# Designing a minibinder for a bacterial MEKHLA domain-containing protein

Target sequence: MEIWEDLAIIAWTELLLDSYEQLIGRSLLPWIGTGKEQSKMLFYAPFVLVSHGTQTNPIFNYGNRCALDLWGLTWPELLATPSRATVQGEETAQERQKMLDLVKKQGYINDYHGVRITKNGQLFRIEKAIVWNIIDRDGIYCGQAATFADWIFL

Starting binder sequence: MLEELFDKLFNLFKENVDEEYKEEVDYAIEWFKKAIKRTDDEKILKELFGILFKGMSKFVSNDIKKKIVKEFSDYFPDGSADDIIKELKEEVK

Modelled complex:
Amino acid sequence: MEIWEDLAIIAWTELLLDSYEQLIGRSLLPWIGTGKEQSKMLFYAPFVLVSHGTQTNPIFNYGNRCALDLWGLTWPELLATPSRATVQGEETAQERQKMLDLVKKQGYINDYHGVRITKNGQLFRIEKAIVWNIIDRDGIYCGQAATFADWIFL
Amino acid sequence: MLEELFDKLFNLFKENVDEEYKEEVDYAIEWFKKAIKRTDDEKILKELFGILFKGMSKFVSNDIKKKIVKEFSDYFPDGSADDIIKELKEEVK
């Protein structure tokens, strides 16, 4: 069974895509299909997308193919990786946390730039990321997602 | 080349879609061109095209759908895209 065929993944991708459209005002994907079709398109999308849940130091709960490739993680490794583990150094960790706090307060940001580290120790800078709150149909905060199409290895 | 195939197929959509849907079609085409830049995996690109064809096919006539399916099928005569070709044909009446 493919990652994007899992019913929980299908439901989660619907939620993060609906939240994106609600907050940003446009669809992230070019086609509104079945939940399974949207899940497949997001998994193979030509951009990175990751998300985490609501815990204080959350662990990733989704990453598409581009995300897995960029960080050098398998799917099980991604689901075991705290999102803060992609940051090296206290200064960068505080910068990231300030960004996440701002997103939680105002709903989303665009044009975010930040430095991250891969599993194998490669540093890269994210270019023009969008970060948004994932909100369910009852308006309940469920986590945060980030997407970006461009990065520069350092 | 595969990129030339997809350009030809997407031009058939662009040239034959009703005015009110041109922006949706243009966005889908731009999205797919970015996908080509991110991977040269032919299997993934064929599958993504299949999904995009399904979504865009309702915006064009059955004759245009037939032309697109024929061009796609002719490019892959070796059976490597038979599953996708079958899916494309399901959108043609």
């Amino acid at each position: 069974m493919e990652i994007w065929e899992d019913l929980a993944i299908i439901a989660w991708t619907e939620l993060l895509l609906d939240s994106y459209e609600q907050l940003i005002g446009r669809s992230l994907l070019p086609w509104i299909g079945t939940g399974k079709e949207q899940s497949k398109m997001l998994f193979y999308a030509p951009f990175v997308l990751v998300s985490h849940g609501t815990q204080t130091n959350p662990i990733f709960n989704y990453g598409n193919r581009c995300a897995l490739d960029l960080w050098g993680l398998t799917w099980p490794e991604l689901l075991a990786t705290p999102s803060r583990a992609t940051v090296q150094g206290e200064e960068t960790a505080q910068e990231r946390q300030k960004m996440l706090d701002l997103v939680k307060k105002q709903g989303y940001i665009n044009d975010y730039h930040g430095v991250r580290i891969t599993k194998n120790g490669q540093l890269f800078r994210i270019e023009k990321a969008i970060v948004w709150n994932i909100i369910d149909r009852d308006g309940i905060y469920c986590g945060q997602a980030a997407t970006f199409a461009d990065w520069i290895f350092l | 080349m595969l990129e030339e195939l997809f350009d030809k197929l997407f031009n058939l959509f662009k040239e034959n879609v009703d005015e009110e849907y041109k922006e949706e079609v243009d966005y889908a085409i731009e999205w797919f061109k970015k996908a080509i830049k991110r991977t040269d995996d032919e299997k993934i690109l064929k599958e993504l095209f299949g999904i995009l064809f399904k979504g865009m096919s309702k915006f064009v006539s059955n004759d245009i759908k037939k032309k697109i399916v024929k061009e796609f099928s002719d490019y892959f005569p070796d059976g490597s895209a038979d599953d996708i070709i079958k899916e494309l044909k399901e959108e043609v009446k």

All structures here, and all verdicts on whether a swap helps or hurts binding, are computed rather than measured.

## Step 1

With Y27N, R38M and I51Q, is the binder predicted to be stronger or weaker?

Result: Much weaker. The starting design remains the parent, the best design so far.

In the parent's helix 2, Tyr27 lies on target Pro30 and hydrogen-bonds to the Leu28 backbone, while Arg38 rests on target Pro46 and Trp151 and hydrogen-bonds to the Ala149 backbone. Binder Ile51, in helix 3, meets target Glu37, Lys40 and Met41. The variant cannot be placed reliably. Polar amides at 27 and 51 may be poor substitutes for nonpolar packing surface.

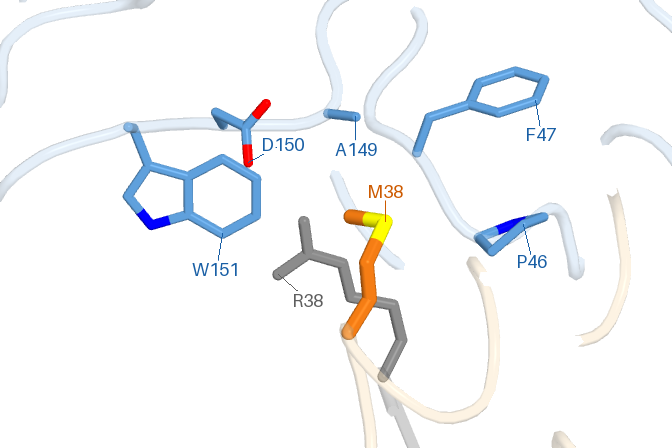
R38M beside target Pro46, Ala149 and Trp151, with the old side chain gray, the new one orange and target residues blue. Dashes in these pictures mark polar contacts in a single prediction; only those that persist from model to model count as bonds in the text.

## Step 2

What happens to predicted binding when R38M and E47N are introduced?

Result: It decreases sharply, and the parent stays.

Binder Met38 keeps target Pro46 and reaches Cys66, but leaves Trp151 and Ala149. In helix 3, binder Glu47 forms a salt bridge with target Lys40, whereas neutral Asn47 offers only a hydrogen bond and packing. Losing the charge pair may be costly, though either swap could be responsible.

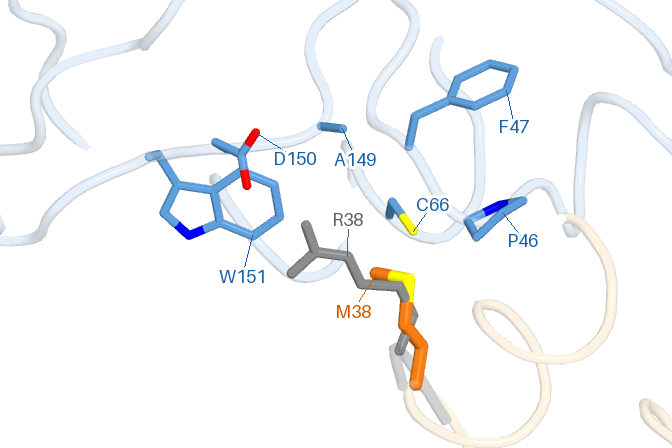
R38M with target Pro46, Cys66, Ala149 and Trp151.

## Step 3

Suppose A35E, R38A and I44T are swapped in. Is that an upgrade for predicted binding?

Result: No, a downgrade, so the parent is kept.

Binder Ala35, in helix 2, only grazes target Pro46; Glu35 reaches target Tyr44 and pairs with Arg65. Binder Ala38, however, surrenders the arginine's contacts and merely brushes Arg65. In helix 3, binder Thr44 still meets target Tyr44, with less nonpolar surface than isoleucine. The new salt bridge apparently cannot repay the lost packing.

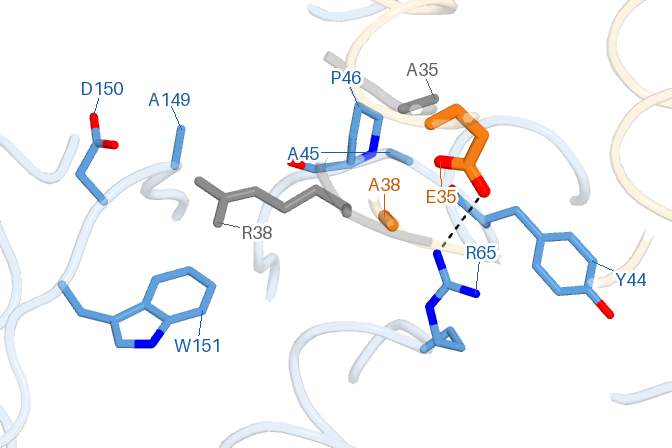
R38A and A35E with target Tyr44, Pro46, Arg65 and Trp151.

## Step 4

Do E24K and Y27F weaken or strengthen the binder's modelled grip?

Result: They strengthen it, and this variant becomes the parent.

Without its hydroxyl, binder Phe27 gives up the hydrogen bond to target Leu28 but lies against both Leu29 and Pro30. Binder Ala28 now meets Pro30 too, and binder Leu48 meets target Met41. Position 24, also in helix 2, makes no lasting contact either way. A nonpolar ring plausibly suits this leucine-proline loop, although the charge reversal may contribute.

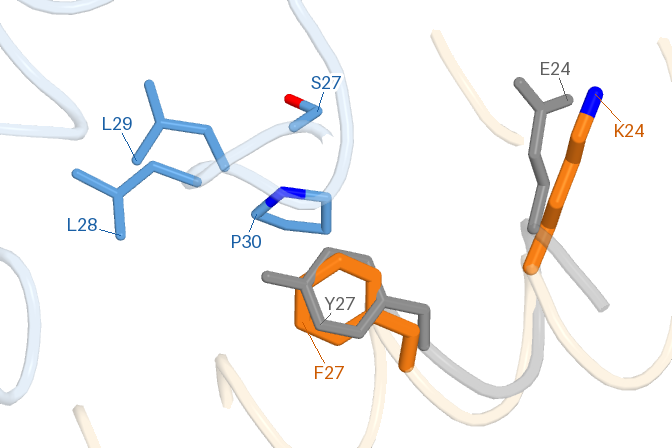
Y27F and E24K with the target loop from Ser27 to Pro30.

## Step 5

Imagine a binder that differs from the parent only by A28E. How does its predicted affinity compare?

Result: It is far lower, and the swap is dropped.

Both alanine and glutamate at this helix 2 position touch target Pro30, so the contacts alone do not explain the loss. A likely reason is that a methyl group fits snugly against the proline ring, while a larger, charged group needs room and water.

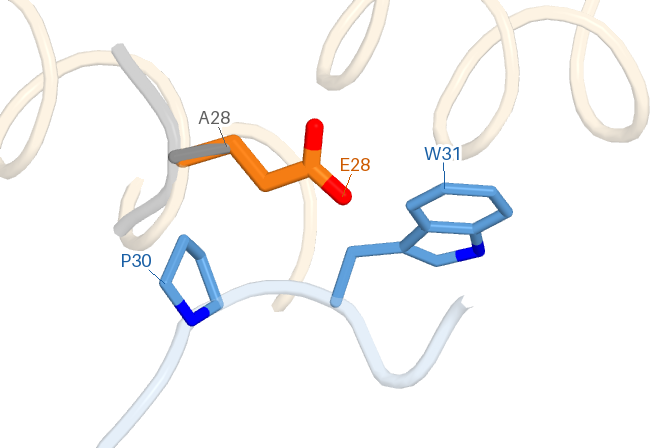
A28E beside target Pro30 and Trp31.

## Step 6

Would you expect I51K to give a stronger or weaker binder?

Result: A much weaker one, by prediction. The parent is unchanged.

Binder Ile51 sits among target Trp31, Glu37 and Met41. With lysine there, no dependable pose emerges. Although Glu37 might look like a charge partner, the position probably needs nonpolar bulk, and burying a charge near tryptophan and methionine is expensive.

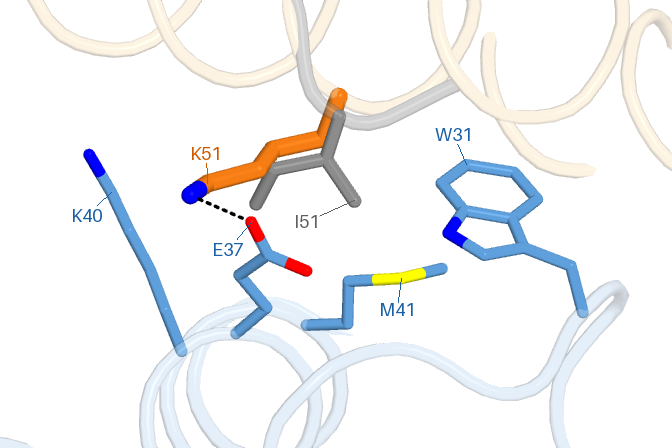
I51K with target Trp31, Glu37, Lys40 and Met41.

## Step 7

Helix 3 receives L48F, I51L and L52V. What does computed binding do?

Result: It falls steeply, so none of these is kept.

Binder Leu48 spans target Lys40, Met41 and Tyr44, but Phe48 retains only Tyr44. Binder Leu51 keeps Met41 and trades target Trp31 and Glu37 for Lys40. Binder Val52 meets target Trp31 instead of Met41, and binder Ala28 loses target Pro30. All three swaps remain hydrophobic, which suggests that shape matters as well.

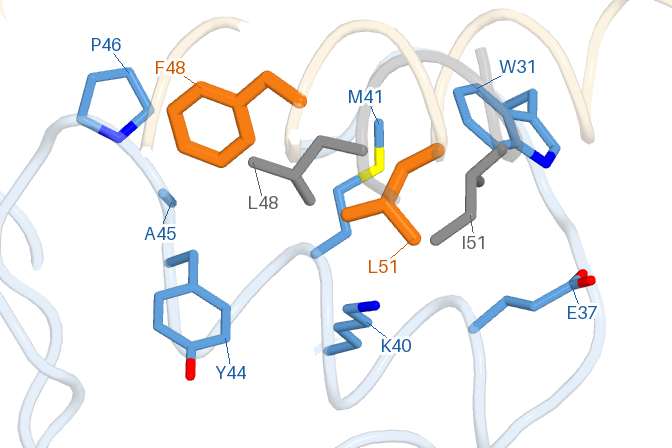
I51L and L48F with target Trp31, Glu37, Lys40, Met41 and Tyr44.

## Step 8

Would F27I, A35E and T39V together be a predicted upgrade?

Result: No, a large downgrade. The parent stands.

Binder Ile27 loses target Leu29 and hardly reaches Pro30. Binder Glu35 settles on target Pro46 and Phe47, and binder Val39, in the loop after helix 2, meets Pro46 where threonine skimmed Arg65. The whole binder shifts, pulling its Trp31 off target Ala45 and Pro46 and its Lys34 off Pro46. The new contacts seem to displace better ones.

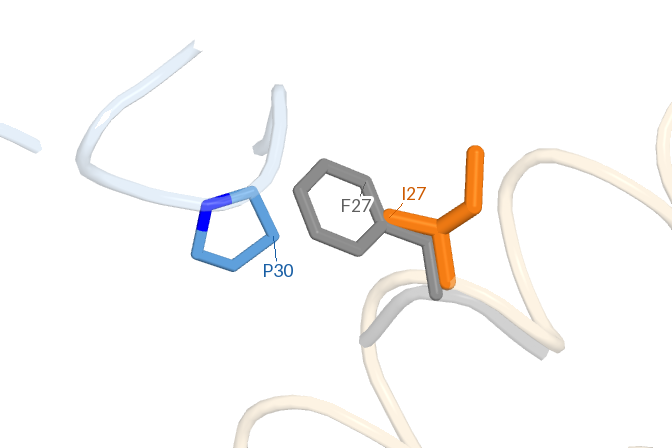
F27I beside target Pro30, with the old binder laid onto the new pose.

## Step 9

Does L48F alone loosen or tighten the predicted grip?

Result: It loosens it greatly and is not carried forward.

Binder Phe48 keeps target Met41 and Tyr44 but loses Lys40, and binder Ile51 loses target Trp31. Gains elsewhere, including a salt bridge from binder Arg38 to target Asp150, do not compensate. The rigid ring probably fits this target helix less well than leucine, and could account for much of the loss in step 7.

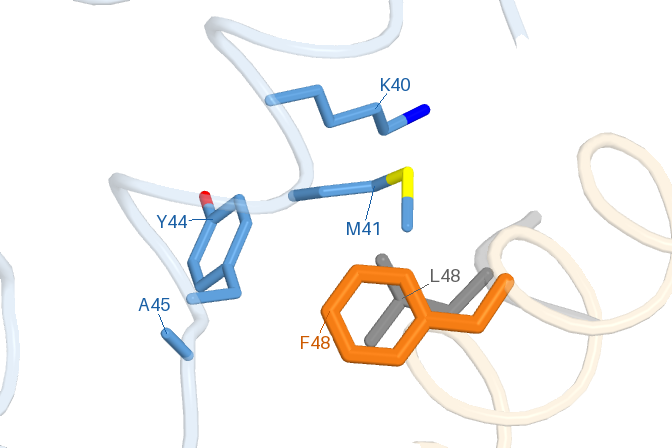
L48F with target Lys40, Met41, Tyr44 and Ala45.

## Step 10

How does a version carrying A35V and L48P compare with the parent in predicted affinity?

Result: Its affinity is far lower, and the parent is retained.

The variant has no trustworthy pose. Binder Ala35 only skirts target Tyr44 and Pro46, whereas binder Leu48 is well engaged with target Lys40, Met41 and Tyr44. Proline is the likelier culprit, since it removes that packing and lacks the backbone NH that helix 3 needs.

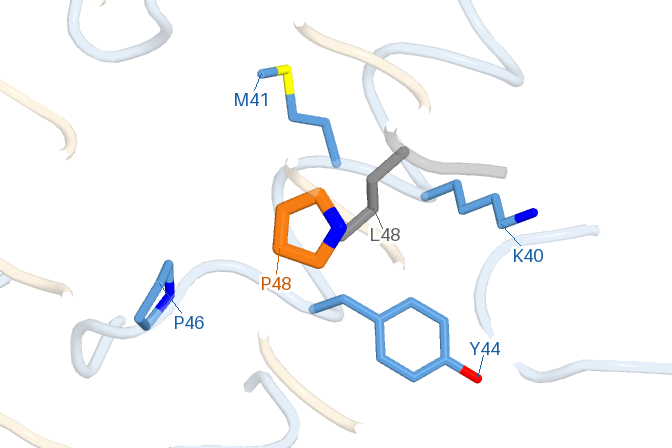
L48P with target Lys40, Met41, Tyr44 and Pro46.

## Step 11

If R38F and G55I are made, is the modelled binder stronger or weaker?

Result: Much weaker, so both swaps are discarded.

Binder Phe38 rests on target Pro46, Cys66 and Trp151, without the arginine's hydrogen bonds to Pro46, Arg65 and Ala149. In helix 3, binder Ile55 presses on target Trp31, which glycine scarcely reached. That tryptophan also gains binder Lys24 and Phe59 but loses binder Ile51. Added bulk may disturb the fit, though neither swap is isolated.

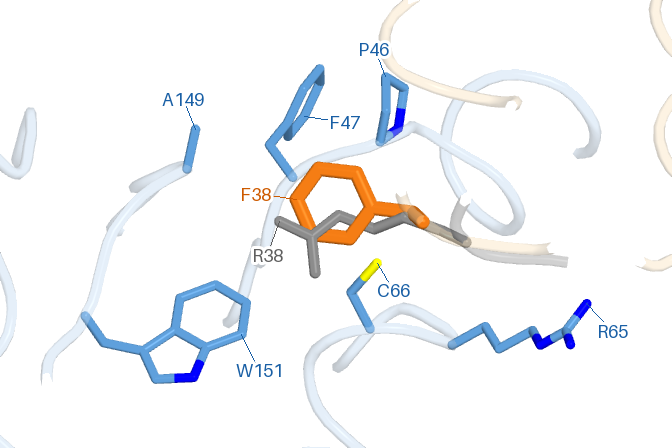
R38F with target Pro46, Arg65, Cys66, Ala149 and Trp151.

## Step 12

What becomes of predicted binding after F27L, A35V and E47K?

Result: It drops heavily. The parent carries on.

No reliable complex forms, so only the parent's contacts offer clues. Binder Leu27 removes the ring lying on target Leu29 and Pro30, and binder Lys47 puts a positive charge where glutamate paired with target Lys40. Both look more disruptive than enlarging the binder's lightly engaged Ala35.

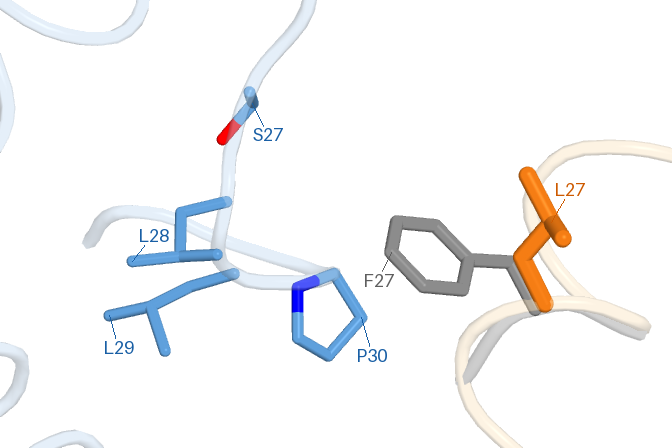
F27L with target Ser27 to Pro30, the variant laid onto the earlier design's pose.

## Step 13

Suppose the parent takes K24E, A28Y and G55P. Is predicted binding upgraded?

Result: No, it is severely downgraded, and the swaps are set aside.

Binder position 24 again has no lasting contact. Binder Tyr28 still touches target Pro30, and binder Pro55 meets target Trp31. Despite new contacts elsewhere, binder Phe27 loses target Leu29, Leu48 loses Met41, and Ile51 loses Glu37. A large ring replacing alanine and a proline within helix 3 could each unsettle the packing.

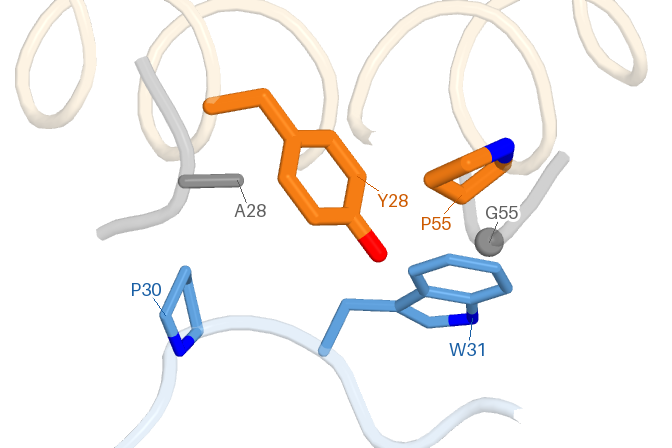
A28Y and G55P with target Pro30 and Trp31.

## Step 14

Is R38I expected to weaken or strengthen the grip on the target?

Result: It is predicted to strengthen it, making this the new parent.

Binder Ile38 keeps only target Pro46, giving up Trp151 and the hydrogen bonds to Pro46, Arg65 and Ala149. The contacts therefore do not explain the gain. Perhaps a compact, branched side chain covers the proline without the cost of immobilizing arginine and stripping its water. Methionine, alanine and phenylalanine appear here only alongside other swaps, so they cannot be compared cleanly.

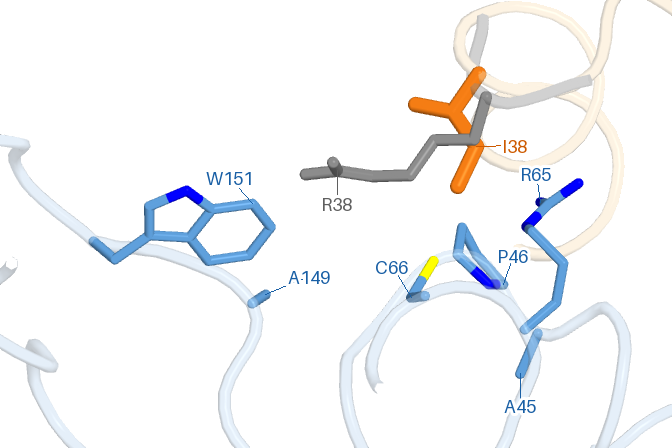
R38I with target Pro46, Arg65, Ala149 and Trp151.

## Step 15

Picture the parent with A28N and A35F. Where does its computed affinity stand?

Result: Far below the parent's, so neither swap is adopted.

The variant cannot be positioned with confidence. Binder Asn28 brings a polar amide to the spot facing target Pro30, echoing step 5. Binder Phe35 puts a large ring where alanine lightly touches target Tyr44 and Pro46. Either might hold helix 2 away from the target.

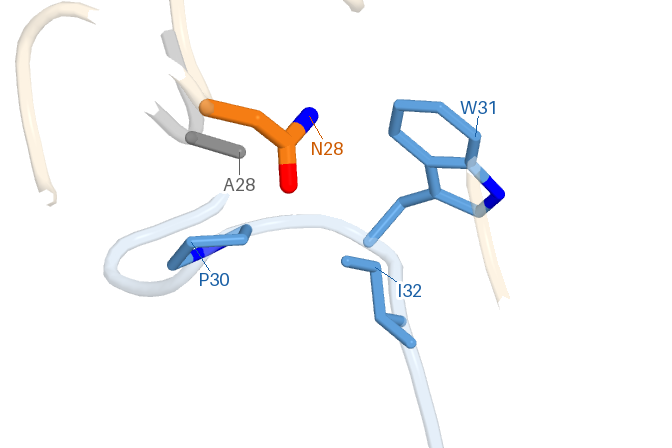
A28N with target Pro30, Trp31 and Ile32.

## Step 16

Do F27K, I38K and V69I make a stronger or weaker binder in the prediction?

Result: A far weaker one. The parent holds.

Binder Lys27 abandons target Leu29 and Pro30. Binder Lys38 stays on target Pro46 and restores a hydrogen bond to the Ala149 backbone. Binder position 69, in helix 4, has no steady contact before or after. Losing the ring at 27 is the most evident cost, even though binder Trp31 picks up target Leu29.

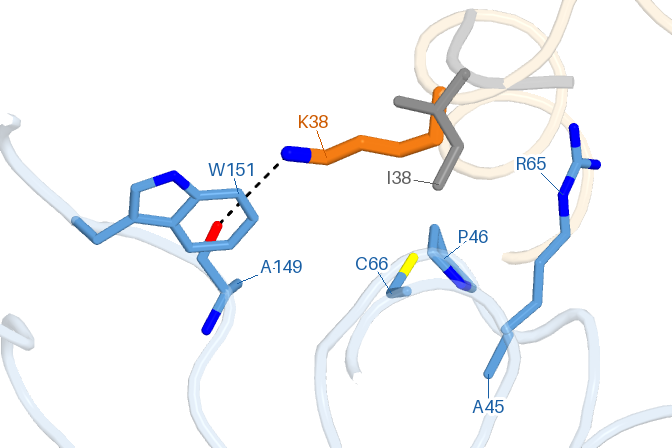
I38K with target Pro46, Ala149 and Trp151.

## Step 17

With I44Y, L52Y and F59Q in helix 3, which way does predicted binding move?

Result: Sharply down, leaving the parent in place.

Binder Tyr44 keeps target Tyr44 and adds packing and a hydrogen bond with Arg65. Binder Tyr52 reaches target Pro30, where leucine grazed Met41, and binder Gln59 brushes target Ile32, where phenylalanine had no steady contact. Meanwhile, binder Phe27 loses target Leu29 and binder Thr39 loses its hydrogen bond to Arg65. The larger rings may compete with established contacts.

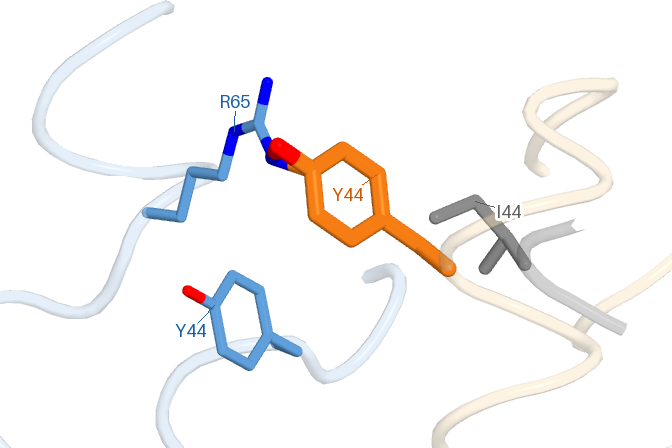
I44Y with target Tyr44 and Arg65, the old binder laid onto the new pose.

## Step 18

Would swapping in W31Y, A35V and I84T count as an upgrade for predicted binding?

Result: Yes, an upgrade, and all three are carried forward.

In helix 2, binder Tyr31 keeps the tryptophan's contacts with target Pro30, Met41, Ala45 and Pro46, adds Leu29, and hydrogen-bonds to the Met41 backbone. Binder Val35 now sits properly against Pro46, while position 84, in helix 5, makes no steady contact. Both interface swaps plausibly help, though neither is isolated. Valine's presence here suggests that its companions caused the losses in steps 10 and 12.

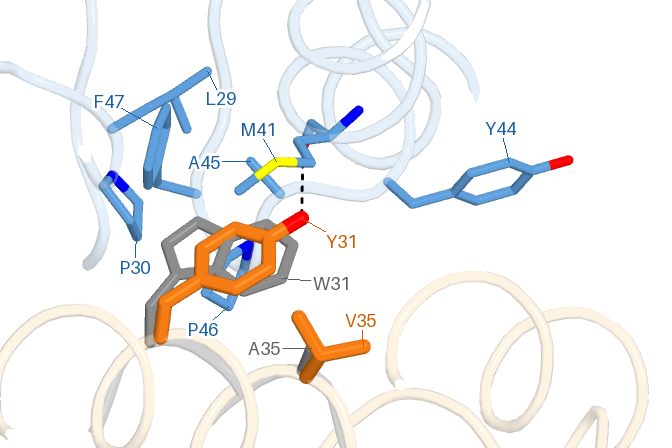
W31Y and A35V with target Leu29, Pro30, Met41, Ala45 and Pro46.

## What this target wants

The best design carries E24K, Y27F, W31Y, A35V, R38I and I84T. It has a confidently modelled interface and is predicted to bind far better than the start.

Final binder sequence: MLEELFDKLFNLFKENVDEEYKEKVDFAIEYFKKVIKITDDEKILKELFGILFKGMSKFVSNDIKKKIVKEFSDYFPDGSADDTIKELKEEVK

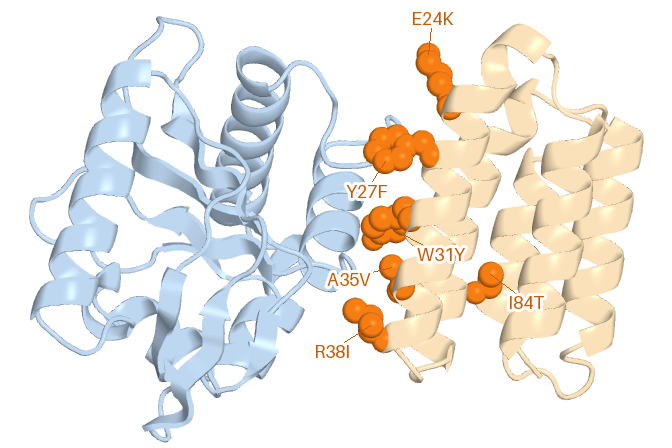
The final complex, with the target pale blue, the binder pale orange and side chains that differ from the start as orange spheres.

The predictions favor close nonpolar packing of binder helix 2 over two target prolines. Around target Pro30, they favor an aromatic Phe27 and a small Ala28. Around target Pro46, they favor branched Val35 and Ile38 beside the binder's Lys34. Binder Tyr31 bridges both prolines and hydrogen-bonds to the target's Met41 backbone.

Along helix 3, they favor keeping aliphatic Ile44, Leu48 and Ile51 against target Tyr44, Met41 and Glu37, respectively. Polar contacts complete the interface: binder Glu47 pairs with target Lys40, binder Lys54 with target Glu37, and binder Thr39 with target Arg65.

The clearest things to avoid, each predicted to hurt on its own, are glutamate at binder position 28, phenylalanine at 48 and lysine at 51. Combined swaps also argue against losing the ring at 27, losing the negative charge at 47, or putting proline in helix 3. Throughout, a snug fit appears to matter more than additional contacts.